# Designing a minibinder for a trout CARD domain-containing protein

The target is a CARD domain-containing protein from brown trout, Salmo trutta, and the sequence here may be just one domain of it.

Target sequence: LQQQNHVQEQSALEYITNGRRRLIGRLQNLPLIVENLFQRKVLHEEEVSKIQAEVDRFDQTRKILDWVSAKGEAACYELLMILDITRKRTLDDADLQQWITFYPDILLSFRLALICWHCAF

Starting binder, 91 residues: SFAANIAANAILLKHSKRFLKEVKKEGDDDDLSKKAKKTLKKMMKLIDKALDNADDKKKFKKYIKKAVPLMEIGEKLSHKYLKRKMAEDDD

Computed backbone of the complex, before any changes:
């Protein structure tokens, strides 16, 4: 895979990308994750239908991660929040639960502060 | 906006405190960990001073301007630290 970055170095996007191997095949309750993404307007109805049409859980997870990543930093942050909130039902691995809860808060907050600084007061 | 700058820096301060607690809990004392802690502590002092002067846009900007290079360095060091911790988990 080429390391091309259409989105500038972004904390949530990079975290999802680096954690892809941990997520594929290790997420449970994909319907709950997809429903939450729909409710938060990260995915629309057509995208939900296409994910649900995948038979293989690995492919469903890949499609979720690919579409969320393609939608950008805000969408990736929403996914991490959903996984954190639902972690007892979607993450049955203690290491995965720890990984989800720690990373995005600090790195996103740096980006937010720097963006606000460069915008007009 | 000015209000957005105040909120964003307050959030950064909050999460930086959490990050430092987690680094202390892990007990890491190598060069990367020391540099990340030092940079974030210095940055946090400046952000504290900026927030103490939230009523004065010029003073707020003065302190944040000094903090910005530390935000950039702190982001990179925090990112590198977290990537390393995740790589250790792969073993």
């Amino acid at each position: 895979l080429q390391q091309q970055n259409h989105v500038q170095e972004q904390s949530a996007l990079e975290y999802i990308t680096n954690g892809r191997r941990r997520l594929i095949g290790r997420l449970q309750n994909l319907p709950l994750i997809v429903e939450n993404l729909f409710q938060r307007k990260v995915l629309h109805e057509e995208e939900v239908s296409k994910i649900q049409a995948e038979v293989d859980r690995f492919d469903q997870t890949r499609k979720i991660l690919d579409w969320v990543s393609a939608k950008g930093e805000a969408a990736c942050y929403e996914l991490l929040m959903i996984l954190d909130i639902t972690r007892k039902r979607t993450l049955d691995d203690a290491d995965l639960q720890q990984w989800i809860t720690f990373y995005p808060d600090i790195l996103l907050s740096f980006r937010l502060a720097l963006i606000c600084w460069h915008c007009a007061f | 906006s000015f209000a957005a700058n105040i909120a964003a820096n307050a959030i950064l301060l909050k999460h930086s405190k959490r990050f430092l607690k987690e680094v202390k809990k892990e007990g890491d004392d190598d060069d990367l960990s020391k540099k990340a802690k030092k940079t974030l502590k210095k940055m946090m002092k400046l952000i504290d001073k900026a927030l103490d002067n939230a009523d004065d846009k010029k003073k707020f900007k003065k302190y944040i301007k000094k903090a910005v290079p530390l935000m950039e360095i702190g982001e990179k060091l925090s990112h590198k630290y977290l990537k390393r911790k995740m790589a250790e988990d792969d073993d």

The site is mostly helical, spanning parts of target S11 to R26 and D95 to F121. All structures and binding effects below are computed predictions, not measurements.

Each mutant is compared with the parent, the best design so far. The first parent is the starting binder, which has no reliable predicted placement on the target. Substitutions always refer to the binder.

## Mutant 1: E22->R

What does reversing a charge in helix 1 do?

Result: E22->R is expected to hurt. Neither version docks reliably, so contacts cannot say why.

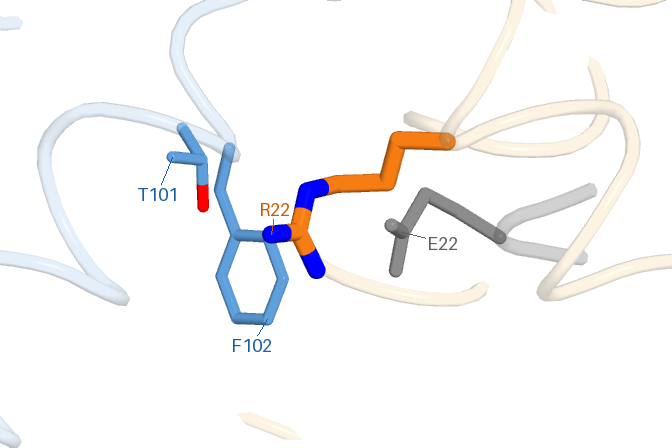
E22->R near target T101 and F102, with the old side chain gray, the new one orange and target residues blue. In every panel, a dashed line is a polar contact in that particular model; the text follows the consensus of the predictions, so the two can differ.

## Mutant 2: G74->A

Does an added methyl group in helix 3 matter?

Result: G74->A is expected to make little difference. Alanine rests against target F110, but that contact brings no overall gain.

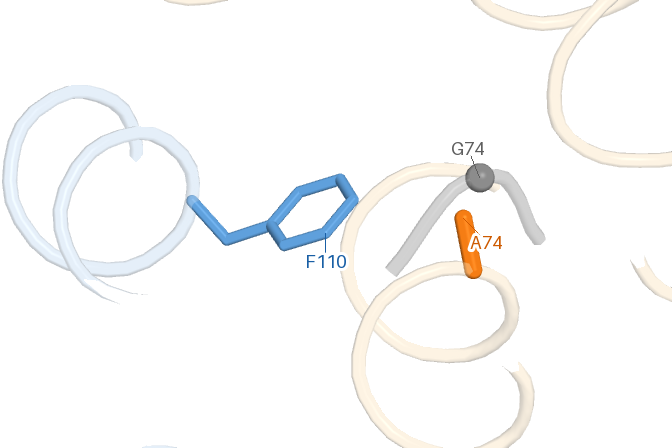
G74->A beside target F110.

## Mutant 3: H15->V + E75->W

How do hydrophobic replacements in helices 1 and 3 fare?

Result: H15->V + E75->W is expected to hurt. Placement stays uncertain, and neither substitution can be singled out.

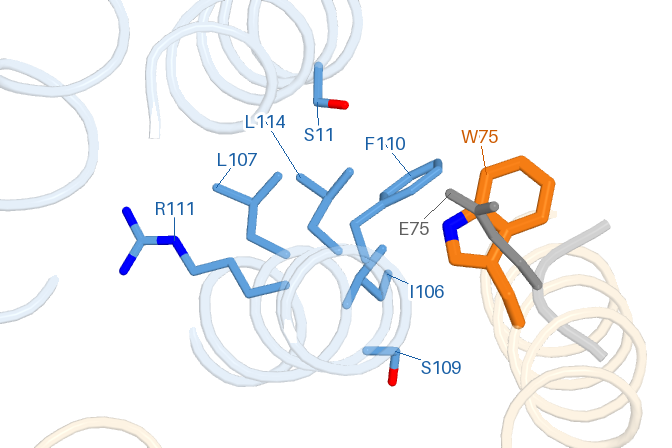
E75->W with target L107, F110, R111 and L114.

## Mutant 4: K65->E

What if a helix 3 lysine becomes acidic?

Result: No real change is expected from K65->E. The binder lacks a dependable pose with either charge.

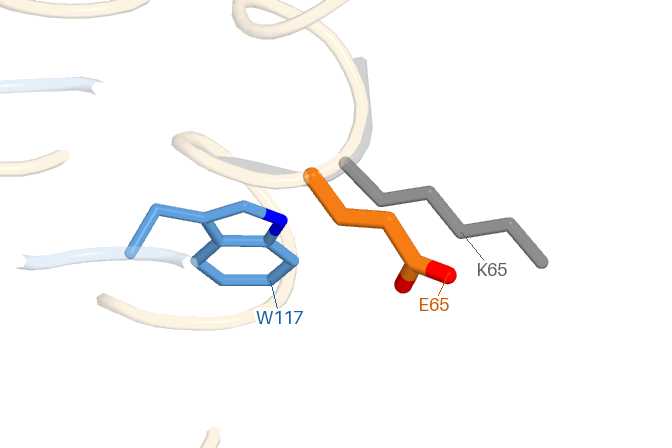
K65->E near target W117.

## Mutant 5: A4->M

What does a longer side chain early in helix 1 do?

Result: A4->M is expected to neither help nor hurt. Methionine reaches target C116, yet the mutant is no better than the parent.

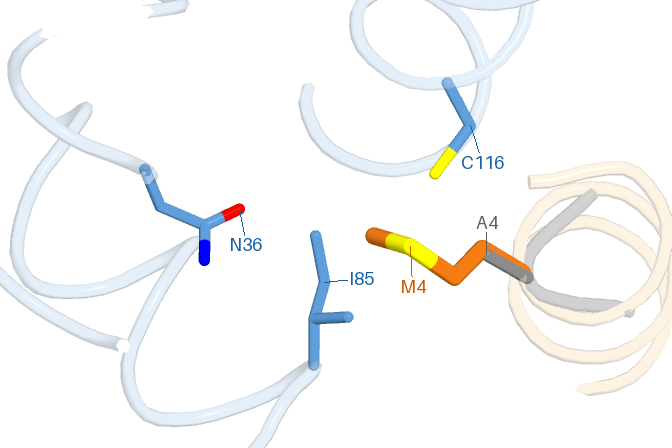
A4->M with target N36, I85 and C116, the old binder overlaid on the new pose.

## Mutant 6: K65->Q

How does a neutral amide do at this helix 3 position?

Result: With K65->Q, predicted binding stays about level. As with glutamate, no trustworthy pose emerges.

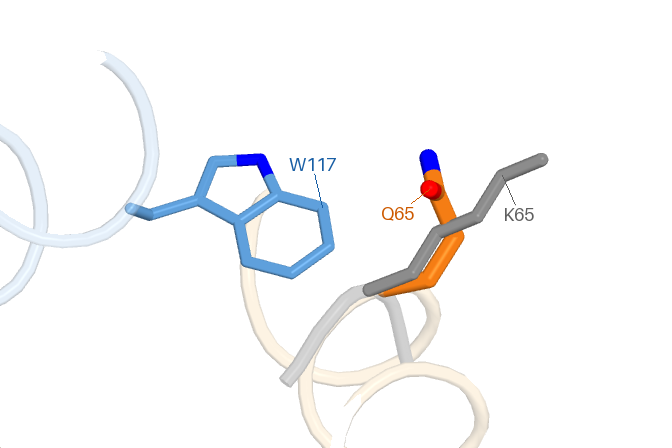
K65->Q near target W117.

## Mutant 7: E75->Q

Does removing a negative charge from helix 3 matter?

Result: E75->Q is expected to have little effect. Glutamine keeps roughly the same shape, and docking remains unresolved.

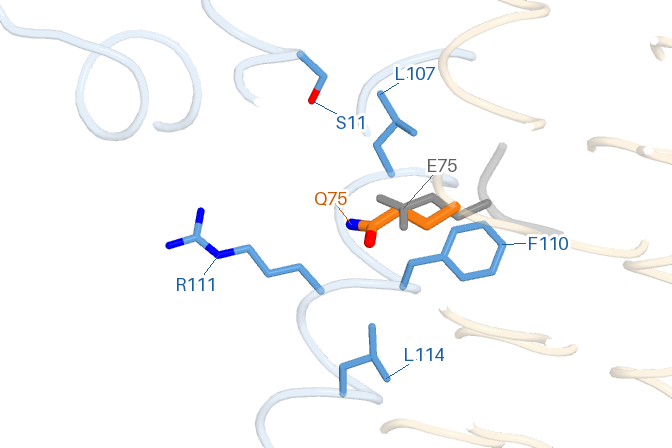
E75->Q with target L107, F110, R111 and L114.

## Mutant 8: L12->S + M71->I

What about a small polar residue in helix 1 and a branched one in helix 3?

Result: Together, L12->S + M71->I are expected to hurt. Losing leucine's hydrophobic bulk could contribute, but there is no reliable pose to check.

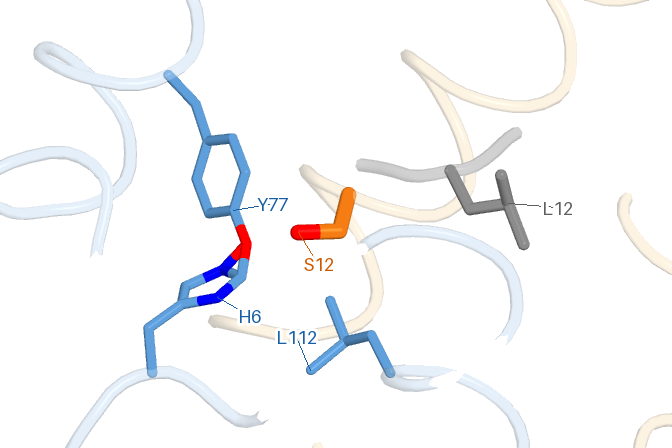
L12->S with target H6, Y77 and L112, the old binder overlaid on the new pose.

## Mutant 9: A8->V + I11->P

How does helix 1 respond to valine and proline?

Result: A8->V + I11->P is expected to hurt. Proline tends to disrupt helices, a plausible cause, though the binder remains unplaced and valine may share the blame.

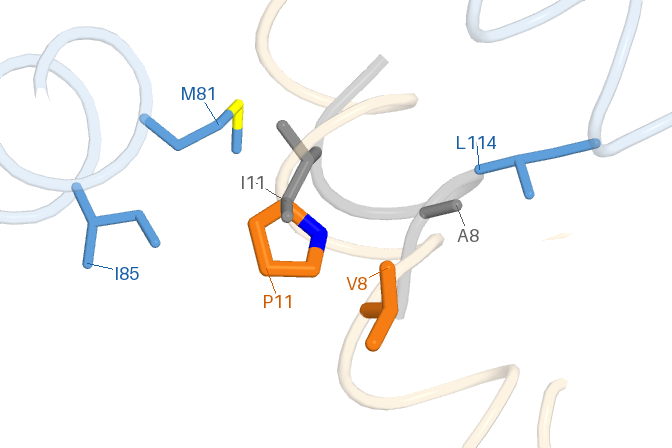
A8->V + I11->P with target M81, I85 and L114, the old binder overlaid on the new pose.

## Mutant 10: K65->Y + E75->R

What do an aromatic ring and a charge reversal do in helix 3?

Result: The pair K65->Y + E75->R is expected to hurt. No dependable contacts are available to explain it.

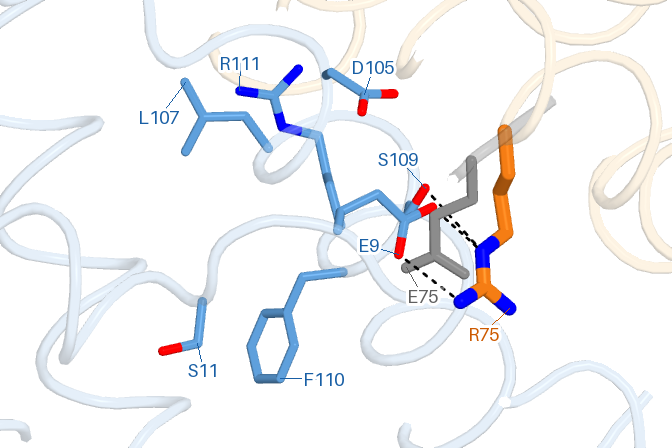
E75->R with target D105, L107, F110 and R111.

## Mutant 11: L12->T + K65->W

What follows from threonine in helix 1 and tryptophan in helix 3?

Result: L12->T + K65->W is also expected to hurt, with docking still uncertain. Both mutants that make L12 polar fare worse, but each carries a second substitution.

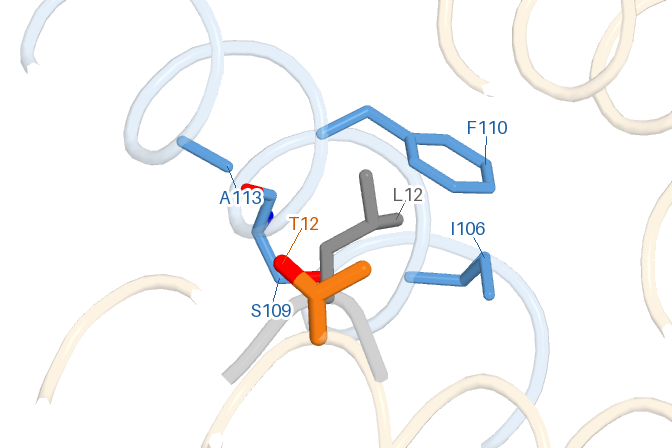
L12->T with target I106, S109, F110 and A113.

## Mutant 12: D89->G

What happens when an aspartate in the C-terminal loop loses its side chain?

Result: D89->G is expected to help. The binder now has a credible pose, although G89 only grazes target R22 and R26. Such faint contact does not explain the gain, and removing an acid near arginines is no obvious advantage. Perhaps a more flexible tail lets the helices settle. This mutant becomes the parent.

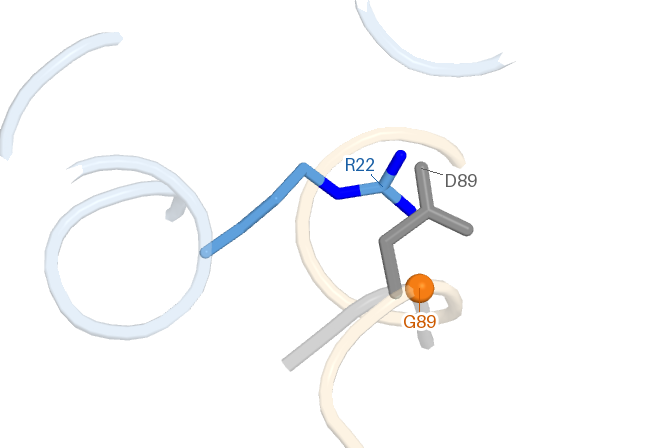
D89->G near target R22, the old binder overlaid on the new pose.

## Mutant 13: H15->Y

How does a larger ring fit at this helix 1 position?

Result: H15->Y is expected to hurt. Tyrosine lies against target D105 and I106 just as histidine does, while binder M86 loses its packing on target R22. The extra bulk may shift the binder without finding new partners.

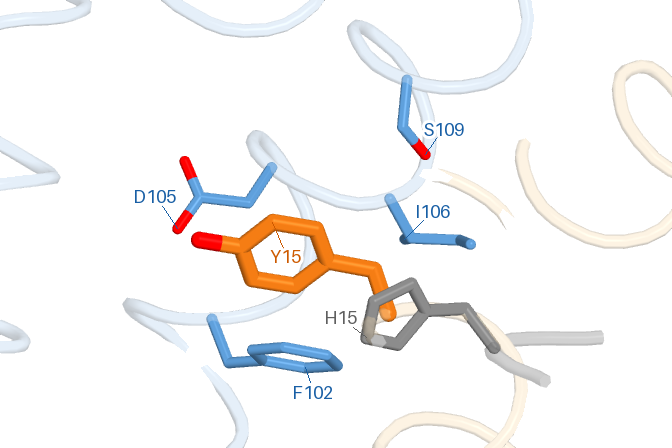
H15->Y with target F102, D105, I106 and S109.

## Mutant 14: F2->L + H79->F

What about leucine at the start of helix 1 and phenylalanine in helix 3?

Result: F2->L + H79->F is expected to help greatly. L2 keeps the contact with target F121. F79 still sits against target S11 and L107, and packs on target E14 where histidine made a hydrogen bond. A nonpolar ring may suit this partly hydrophobic spot, though neither substitution is tested alone.

Elsewhere, binder S1 gains a backbone hydrogen bond with target A120, binder F19 meets target I106, and binder M71 moves from target A113 to F110. Binder L40 loses its packing on target F110, and binder M86 its backbone hydrogen bond to target R22. The new parent keeps both substitutions along with G89.

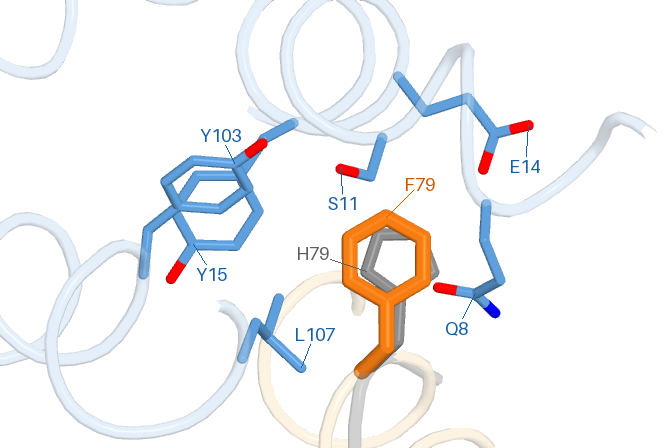
H79->F with target S11, E14, Y15 and L107.

## Mutant 15: E22->M + L40->F

Does more hydrophobic surface on helices 1 and 2 change things?

Result: E22->M + L40->F is expected to leave binding much as it is. M22 gives up glutamate's hydrogen bond to target Q98, keeps the packing on Q98 and F102, and adds W99. F40 lies against target I106 and F110, where leucine only brushes F110. Binder M86 gains target L23, but binder Y81 loses target W99. Gains and losses may cancel, and the parent stays.

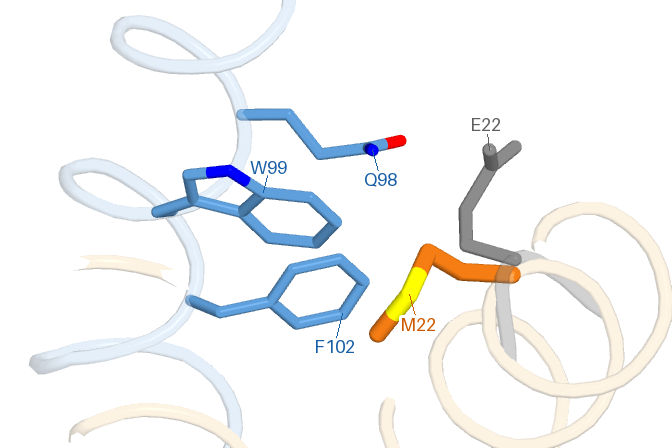
E22->M with target Q98, W99 and F102.

## Mutant 16: A8->G + L82->D

What do glycine in helix 1 and aspartate in helix 3 do?

Result: A8->G + L82->D is expected to hurt badly, and the binder no longer docks reliably. In the parent, A8 nestles against target L112, A113 and C116, and L82 against target Y15, W99, F102 and L107. Glycine removes packing and can loosen a helix, while aspartate brings charge into a hydrophobic patch. Either or both could be responsible.

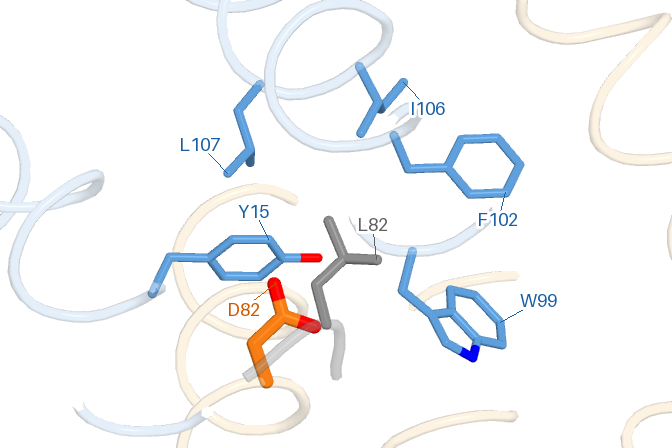
L82->D with target Y15, W99, F102 and L107, the mutant overlaid on the parent's pose.

## Mutant 17: E22->R + G74->A

How do the substitutions from mutants 1 and 2 behave together on the current parent?

Result: Here E22->R + G74->A is expected to help. Binder R22 retains the hydrogen bond to target Q98 and the packing on Q98 and F102, adding a salt bridge with target D95 and contact with W99. Arginine's long chain and charged tip seem suited to aromatics bordered by an acid. In helix 3, A74 packs against target F110, which glycine hardly reaches.

Neither helps alone on the starting binder, so their value may depend on an established pose or on each other. Both pass into the new parent.

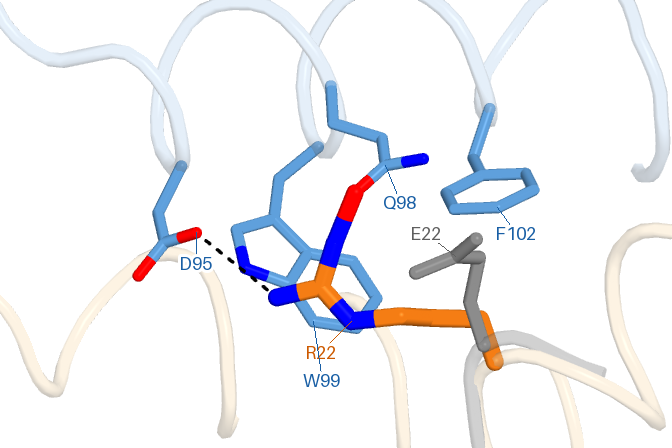
E22->R with target D95, Q98, W99 and F102.

## Mutant 18: A4->V + N5->S

What about valine and serine early in helix 1?

Result: Little net change is expected from A4->V + N5->S. Like alanine, V4 only skims target C116. S5 loses asparagine's hydrogen bonds to the backbone of target C116 and W117, and most of its packing on C116 and F121. Also gone are the contacts of binder S1, L2 and A8 with target A120, F121 and A113, respectively. These losses cost surprisingly little, suggesting a forgiving end of the interface. The parent stays.

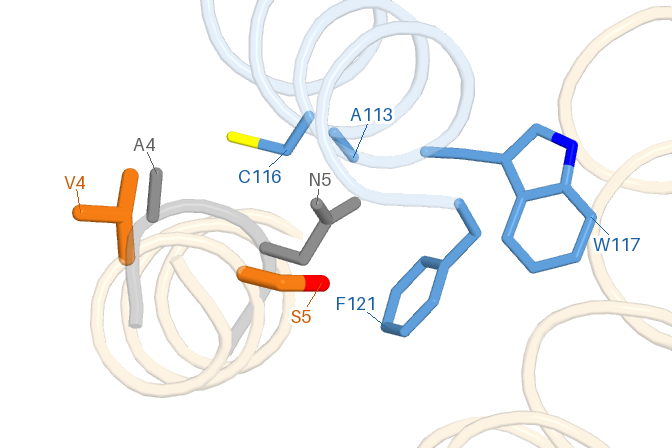
A4->V + N5->S with target A113, C116, W117 and F121.

## Mutant 19: L82->S

How does a small, uncharged polar residue do at this helix 3 position?

Result: L82->S is expected to make no clear difference and is not kept. Serine holds on to target Y15 and W99 but loses F102 and L107, while binder M86 picks up W99, perhaps compensating. Leucine therefore seems dispensable, and mutant 16 more likely reflects aspartate's charge, the glycine at position 8, or both.

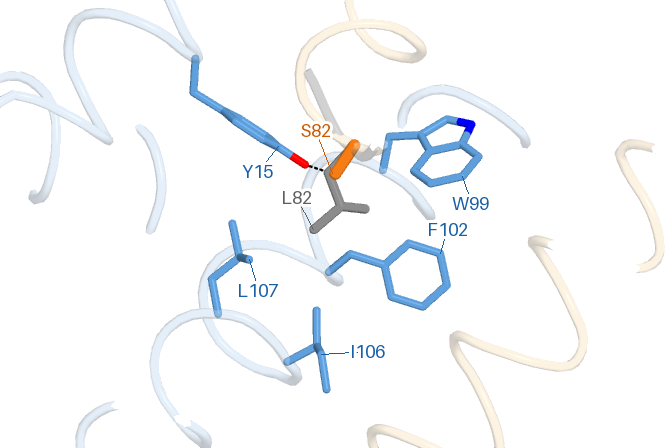
L82->S with target Y15, W99, F102 and L107.

## The final design

The best design is mutant 17, carrying F2->L + E22->R + G74->A + H79->F + D89->G. It has a confidently modelled interface and is predicted to bind far better than the starting binder.

Final sequence: SLAANIAANAILLKHSKRFLKRVKKEGDDDDLSKKAKKTLKKMMKLIDKALDNADDKKKFKKYIKKAVPLMEIAEKLSFKYLKRKMAEGDD

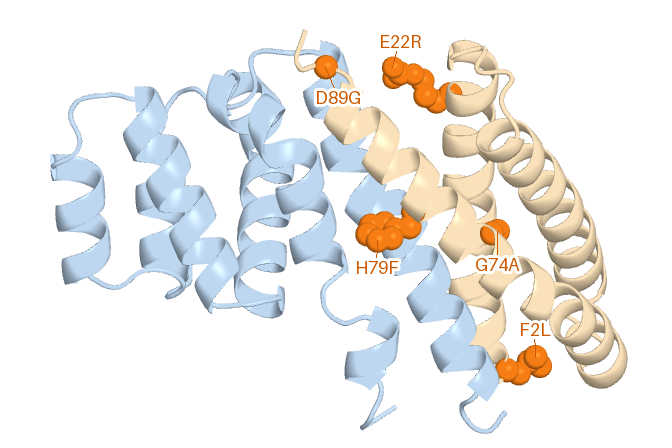
The final complex, with the target pale blue, the binder pale orange and side chains that differ from the start as orange spheres.

## What this target wants from a binder

The predictions favor largely nonpolar faces on helices 1 and 3, edged with charges. In helix 1, binder A8, L12 and F19 cover target residues from F102 to C116. In helix 3, binder I64 and V68 meet target W117, M71 meets L114, and L82 and M86 lie in the patch around target Y15 and W99. Binder R18 and K83 form salt bridges with target D105 and E14. Most of these roles rest on modelled contacts alone.

The favored substitutions are glycine at binder position 89, phenylalanine at 79 paired with leucine at 2, and, once the binder docks, arginine at 22 paired with alanine at 74. These put a ring against target L107, a positive charge beside D95 and a small nonpolar group on F110. Binder positions 4 and 5 appear tolerant, and 82 accepts serine.

The predictions disfavor tyrosine at binder position 15. With less certainty, since each comes from a double mutant, they also disfavor aspartate at 82, glycine at 8, proline at 11 and small polar residues at 12.